Side-chain swaps in a nanobody against DNA polymerase III subunit epsilon

The target is Streptomyces DNA polymerase III subunit epsilon: MAVDIATTGNRYCVDRIIGAAVHVTDGPAQSWLLDPGPGPLSVAPPKRHGITLQSARAHGVPAAQALEELATLLAHHLTAKEPLVAWHAPFVLTTIEAELRRHGLATVSDRAPHGLVPICDPLVLDRHADPFRSGGRALETVAEWYGIPHDSAGDASSDAETALVLARIIGSCFPPVGRLSRPALHREQVSWHETYVRDAEAWRPGRHRDPHWPLSPVEVLPWTDHGPGQLSAS

The starting nanobody, numbered sequentially rather than by an antibody scheme, is: QVQLVEYGGGSVQAGGYLRLSCVASGSISSFNMVGWYRQAPGKERELVASIRRNGGTPYADSVKGRFTISRDNAKNTVYLQMNSLKPEDTAVYYCAALDISGGITVYWGQGTQVTVSS

Here is the predicted structure of the unmutated complex.
Amino acid sequence: MAVDIATTGNRYCVDRIIGAAVHVTDGPAQSWLLDPGPGPLSVAPPKRHGITLQSARAHGVPAAQALEELATLLAHHLTAKEPLVAWHAPFVLTTIEAELRRHGLATVSDRAPHGLVPICDPLVLDRHADPFRSGGRALETVAEWYGIPHDSAGDASSDAETALVLARIIGSCFPPVGRLSRPALHREQVSWHETYVRDAEAWRPGRHRDPHWPLSPVEVLPWTDHGPGQLSAS
Amino acid sequence: QVQLVEYGGGSVQAGGYLRLSCVASGSISSFNMVGWYRQAPGKERELVASIRRNGGTPYADSVKGRFTISRDNAKNTVYLQMNSLKPEDTAVYYCAALDISGGITVYWGQGTQVTVSS
Repeated sequence: MAVDIATTGNRYCVDRIIGAAVHVTDGPAQSWLLDPGPGPLSVAPPKRHGITLQSARAHGVPAAQALEELATLLAHHLTAKEPLVAWHAPFVLTTIEAELRRHGLATVSDRAPHGLVPICDPLVLDRHADPFRSGGRALETVAEWYGIPHDSAGDASSDAETALVLARIIGSCFPPVGRLSRPALHREQVSWHETYVRDAEAWRPGRHRDPHWPLSPVEVLPWTDHGPGQLSAS
Repeated sequence: QVQLVEYGGGSVQAGGYLRLSCVASGSISSFNMVGWYRQAPGKERELVASIRRNGGTPYADSVKGRFTISRDNAKNTVYLQMNSLKPEDTAVYYCAALDISGGITVYWGQGTQVTVSS
């Protein structure tokens, strides 16, 4: 199962989920349009997902209801010890956890007996397995590299499906990744992500990257919106 | 369903060259990616070079400038030209092909030994 979200921005505890989707391998997809509620939300440059704040408020379901349904599905999947796939897992999972808390709901990690385990993040996998490739590692760029059609970039359902396919391709193309058990792959991704962030900071200082995986501390700001001073621990 | 066979392995002195061939039993133009991998004794299998359907050819830093991947679609063959060989290049070399047309399938060759003597 893969999960992805569409948000008003990337600031934990500030920005809201307005779209969410899950995809099961060779199975059904489920998606939600969420009403983020009243209040000042960012109307910054158009988001990749194309959901307007007006559309989300007019046609979205109550956020607490959609978040309860989403958390139930994710927790059930993790209770079965099946991998939960998320592209850029710290952003996706931390935002879901923060939104659940905002609505007074139990987090996915509290519902699942082992917490958020096992997680599979195809961004972490791609960076580790094929480190020699130049250029960006946006989801659509990596999808194009493997020849996967990705016509609805930024749409949560399309992005979740693409992430699921990428996880399977990378596991098949790179035996050092594909051989790992689900618990071992989860543990290795913690280390691989931390190493990537450390090496990236040493190579290009002044860009804030969060070394935590698969969750960020909620006090840690996303790497793009709040400037270096809030995230600089190195 | 598709078979890959590697040719061109052998023993050479350091500074020498070899050309590996990966011959496919079907069309290679339909594969999303074809890669050369290597596995030294006691080490993990690593990607050395790959070629995409659109012609992109990334290389491992350890072989960049020394190795060249290419393909001949008419012969259903992918080549790895290995120049300025070092003892560290000693490994079993495998080709692999990614096909996503009917699901996700990776075809592996049986491998060919490359040994570089100092």

All structures and binding outcomes here come from computation, and none has been measured.

1. The binder's Val106, in CDR3, rests against target Ser172 and Cys173. What does V106L do? Prediction: The variant scores far below the starting design, which remains the current lead. No reliable binding arrangement emerges, perhaps because leucine reaches too far for this spot on the target helix.

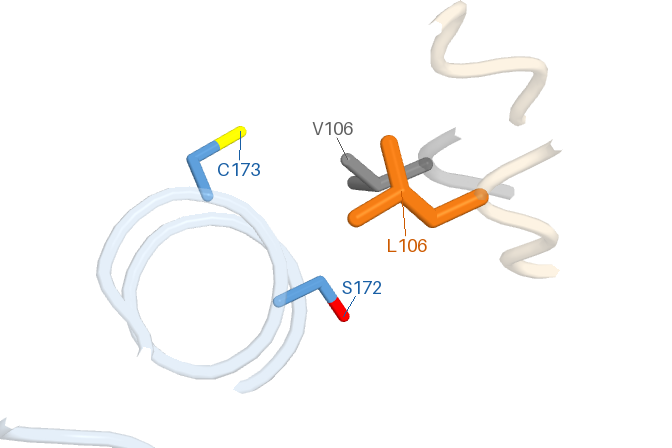
V106L beside target Ser172 and Cys173, with the old side chain gray, the new one orange and target residues blue. Each close-up shows one of several predicted models, with close polar atoms joined by dashes; the text counts only contacts that most of the models share.

2. What happens with G56R, at a CDR2 glycine that only grazes target Trp145? Prediction: The swap is predicted to diminish binding greatly, and the nanobody's placement becomes uncertain. The loop may need glycine's flexibility or lack room for arginine.

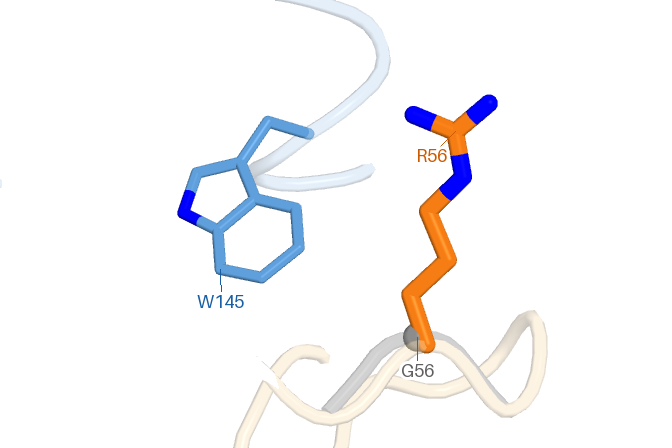
G56R near target Trp145, with the variant overlaid on the earlier design's pose.

3. Ile104 in the binder's CDR3 lies against target Val165, Arg168 and Ile169. How does I104L fare? Prediction: It scores far below the current lead, with no dependable model of the complex. Leucine matches isoleucine in size but branches farther from the backbone, so shape probably matters here.

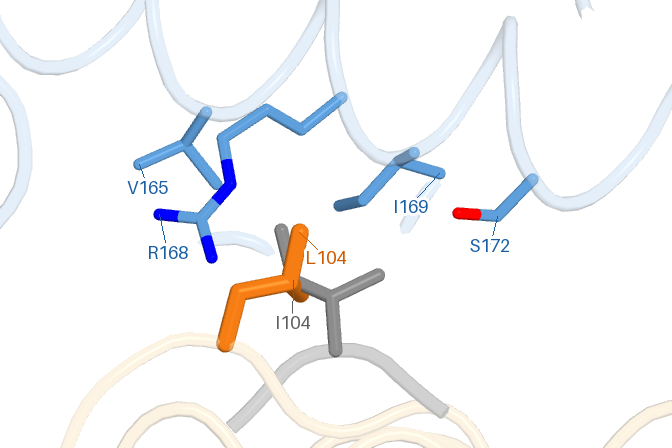
I104L with target Val165, Arg168, Ile169 and Ser172.

4. What if V106N puts a polar amide where the binder's valine meets target Ser172 and Cys173? Prediction: This is predicted to diminish binding sharply. The new contacts cannot be trusted, but asparagine may be a poor substitute for valine's compact, branched packing surface.

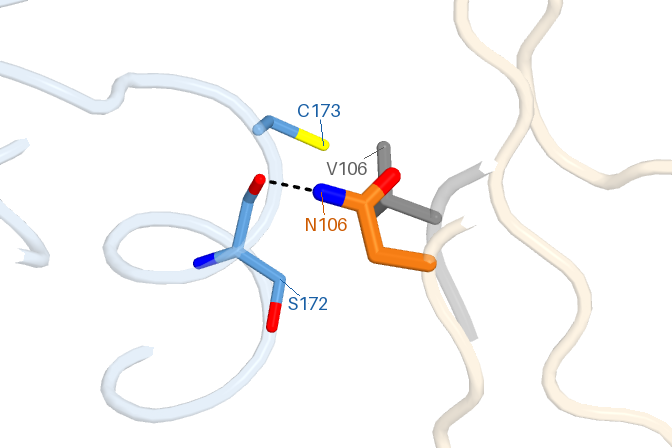
V106N next to target Ser172 and Cys173.

5. How do V34M, G56R and G103D behave together, given that the binder's Gly56 brushes target Trp145 while its Val34 and Gly103 make no lasting target contact? Prediction: The variant scores below the current lead and has no settled pose. The drop is smaller than with G56R alone, but the contacts do not say why, and the two added swaps cannot be judged separately.

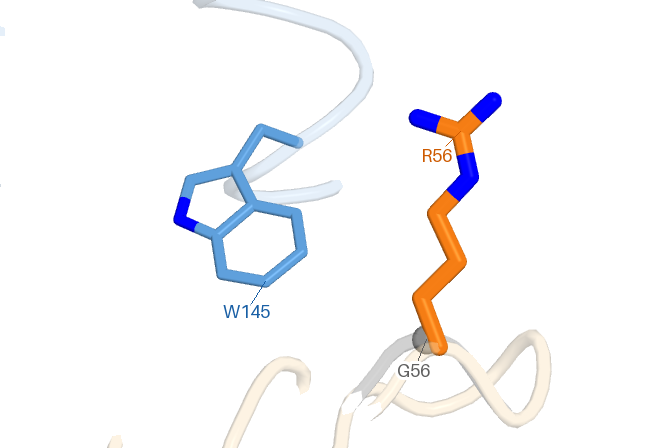
G56R and target Trp145, with the triple variant superimposed on the earlier design's pose.

6. Pro58 in CDR2 sits against target Trp145. What comes of P58L? Prediction: The swap is predicted to diminish binding. The complex is no longer modelled with confidence, and a larger hydrophobic side chain may suit the neighboring, largely polar target loop poorly.

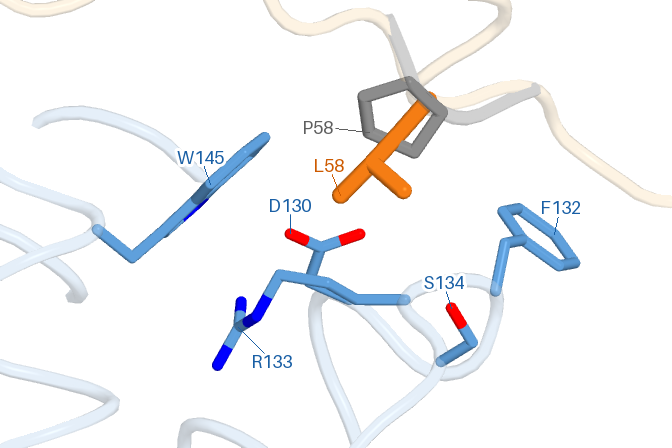
P58L overlaid on the earlier design's pose, with target Asp130, Phe132, Arg133, Ser134 and Trp145.

7. The binder's Leu98, in CDR3, touches target Ile169 and Cys173. What is the effect of L98M? Prediction: This variant scores far below the current lead and cannot be placed reliably. Methionine is also hydrophobic, but its flexible, unbranched chain may fill the space less snugly.

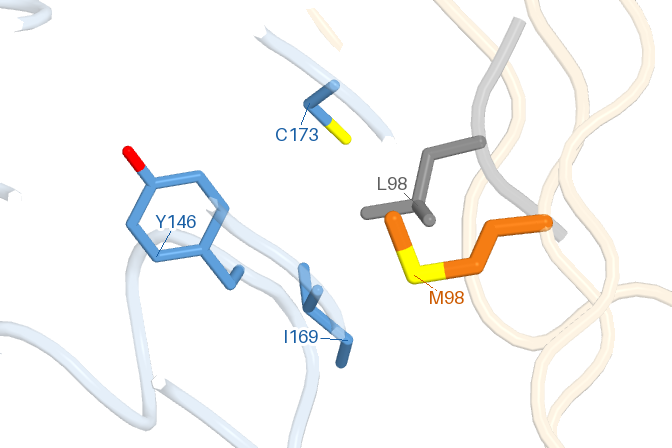
L98M among target Tyr146, Ile169 and Cys173.

8. What does P58N do, replacing the binder's proline against target Trp145 with asparagine? Prediction: It is predicted to boost binding greatly, and the variant becomes the current lead. Asn58 keeps the Trp145 contact, leans on target Arg133 and forms a hydrogen bond with target Asp130. Elsewhere, the binder's Asp61 now meets target Phe132. The amide probably gives this loop a polar partner that neither proline nor leucine can supply.

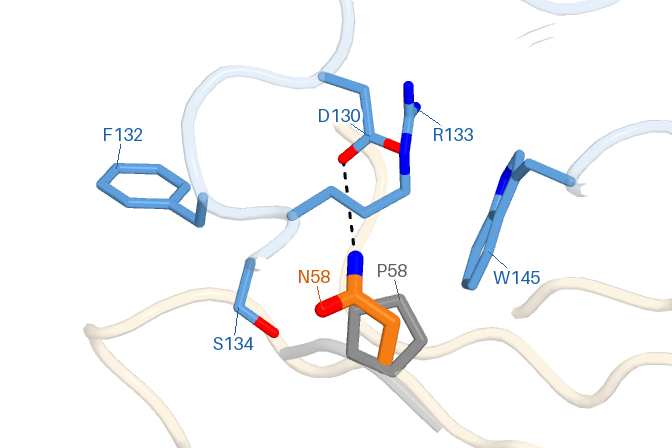
P58N with target Asp130, Phe132, Arg133, Ser134 and Trp145.

9. The binder's Tyr59 skims target Phe132, its Ile104 contacts Val165, Arg168 and Ile169, and its Val106 meets Ser172 and Cys173. How do Y59R, I104V and V106T fare together? Prediction: The variant scores above the current lead and replaces it, carrying all three swaps forward alongside P58N. Arg59 still hardly reaches Phe132, and Val104 keeps Arg168 and Ile169 but loses Val165. Thr106 stays against Ser172 and hydrogen-bonds to it, while giving up Cys173, which the binder's Met33 now touches. Threonine plausibly helps by adding a hydroxyl to a valine-like shape, though no single swap can take the credit.

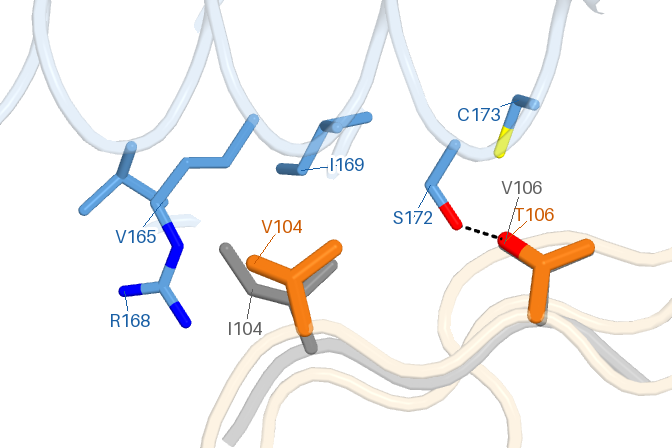
I104V and V106T along target Val165, Arg168, Ile169, Ser172 and Cys173.

10. The binder's Asn32 hydrogen-bonds to the backbone of target Tyr146, its Ser50 lightly touches Trp145, and its Leu98 rests on Ile169 and Cys173. What follows from N32G, S50T and L98Y? Prediction: Together they are predicted to diminish binding severely, leaving no trustworthy pose. Glycine cannot make the side-chain hydrogen bond and tyrosine may crowd the helix, but the individual effects are unresolved.

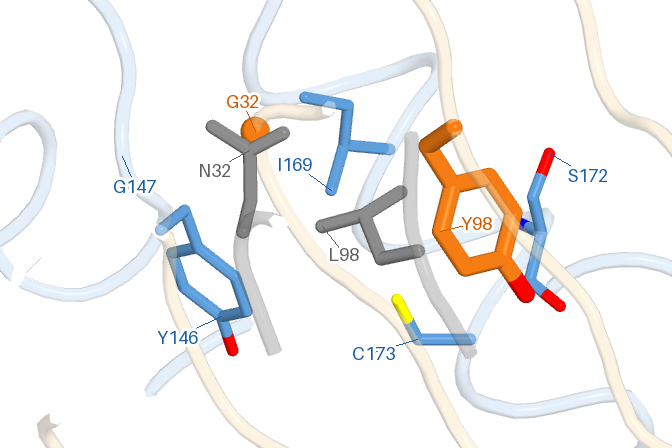
L98Y and N32G with target Tyr146, Gly147, Ile169, Ser172 and Cys173.

11. What about T57Y, L98F and T106Y, where the binder's Thr57 grazes target Trp145, its Leu98 meets Ile169 and Cys173, and its Thr106 hydrogen-bonds to Ser172? Prediction: The trio scores far below the current lead. Its binding geometry is uncertain. Aromatic rings may be too bulky at 98 or 106, although this variant isolates none of its swaps.

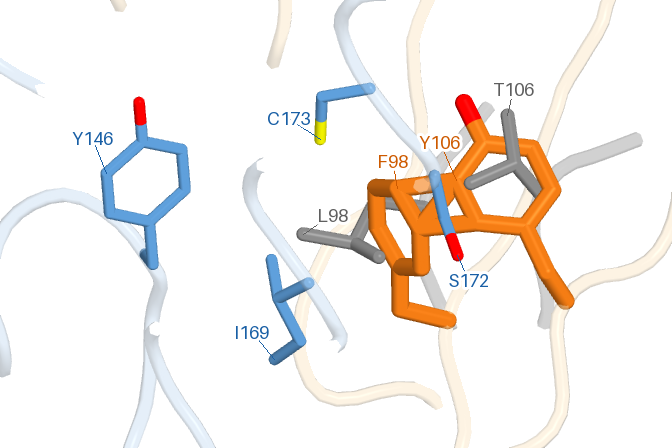
T106Y and L98F with target Tyr146, Ile169, Ser172 and Cys173.

12. The binder's Thr106 both touches and hydrogen-bonds to target Ser172. How does T106P compare? Prediction: Proline is predicted to diminish binding steeply, and no clear pose remains. It removes both the hydroxyl and the backbone NH, and its ring may distort the end of CDR3.

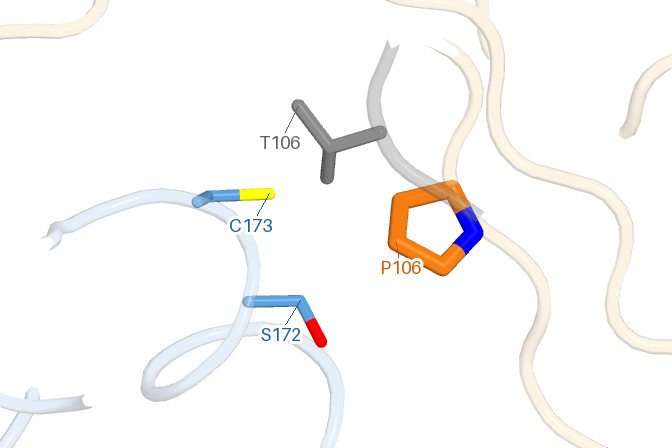
T106P beside target Ser172 and Cys173.

13. In the current lead, Asn58 hydrogen-bonds to target Asp130 and the Arg133 backbone while lying against Arg133 and Trp145. What does N58L change? Prediction: The variant scores far below the current lead, without a convincing placement. Leucine's side chain can make neither hydrogen bond, which probably explains much of the loss.

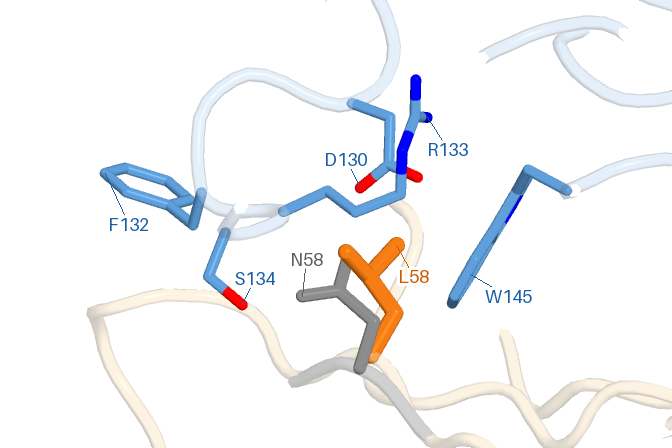
N58L superimposed on the earlier design's pose, with target Asp130, Phe132, Arg133, Ser134 and Trp145.

14. What if T106F alone replaces the binder's threonine that hydrogen-bonds to target Ser172? Prediction: The swap is predicted to diminish binding greatly. The interface becomes too uncertain to read, but the result fits a site with little room, as leucine at 106 also suggests.

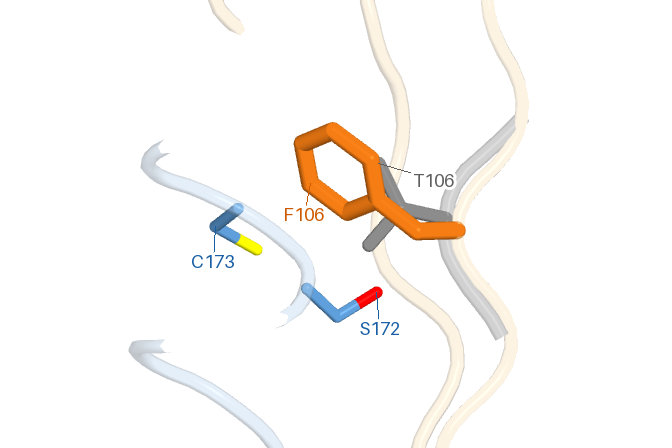
T106F near target Ser172 and Cys173, with the variant laid over the earlier design's pose.

15. Arg52 in CDR2 lies against target Trp145. How does R52K, which keeps the positive charge, fare? Prediction: It scores below the current lead and is not kept. Lys52 still touches Trp145, and the binder's Asn32 gains a hydrogen bond to the backbone of target Gly147, so the contacts alone do not explain the drop. Arginine's flat guanidinium group may simply suit the tryptophan ring better.

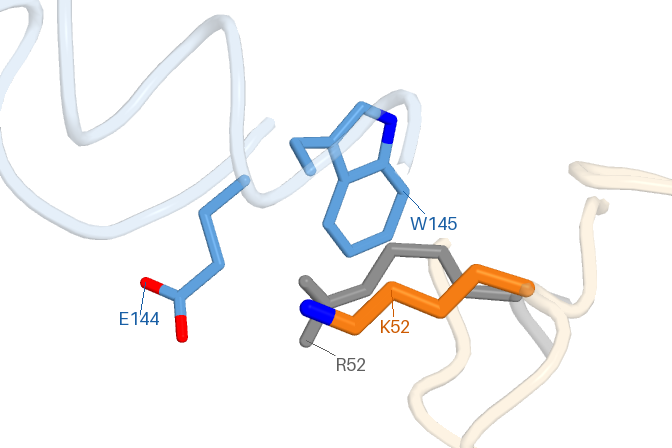
R52K with target Glu144 and Trp145.

The best design overall is variant 9, which carries P58N, Y59R, I104V and V106T, scores far above the start and has a confidently modelled interface: QVQLVEYGGGSVQAGGYLRLSCVASGSISSFNMVGWYRQAPGKERELVASIRRNGGTNRADSVKGRFTISRDNAKNTVYLQMNSLKPEDTAVYYCAALDISGGVTTYWGQGTQVTVSS

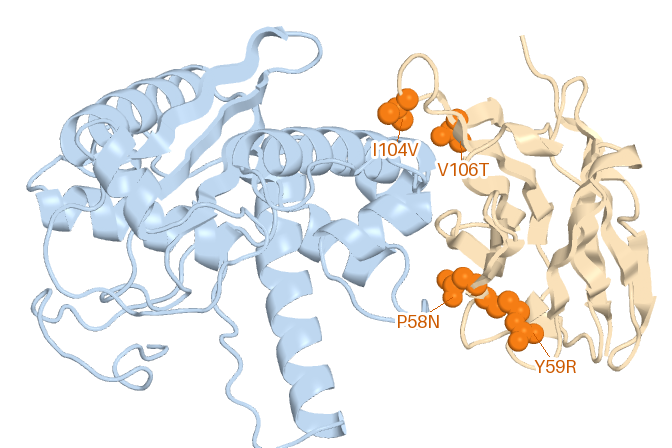
The whole final complex, with the target pale blue, the binder pale orange and side chains that differ from the start as orange spheres.

What does this target want from a binder? Along the target helix bearing Arg168, Ile169, Ser172 and Cys173, the predictions favor closely fitting aliphatic side chains: leucine at binder position 98, supported by the unvaried Ile100. Positions 104 and 106 appear to prefer branching next to the backbone, with valine or isoleucine at 104 and threonine or valine at 106. At the target loop holding Asp130 and Arg133, they favor a hydrogen-bonding asparagine at 58, the only single swap predicted to boost binding. Against target Trp145, they prefer arginine to lysine at 52.

The rest of the modelled interface is not probed one residue at a time. The binder's Asn32 and Tyr37 hydrogen-bond to the target backbone at Tyr146 and Cys173, respectively, and its Met33 touches both residues. Framework Glu44 forms a salt bridge with target Arg179 and rests on Pro176, while the binder's Leu47, Asp61 and Trp108 meet target Phe174, Phe132 and Pro175, respectively.

The predictions favor avoiding leucine at 58, 104 and 106, methionine at 98, arginine at 56, and asparagine, proline or phenylalanine at 106. Aromatic rings at 98 are also suspect, though they appear only alongside other swaps.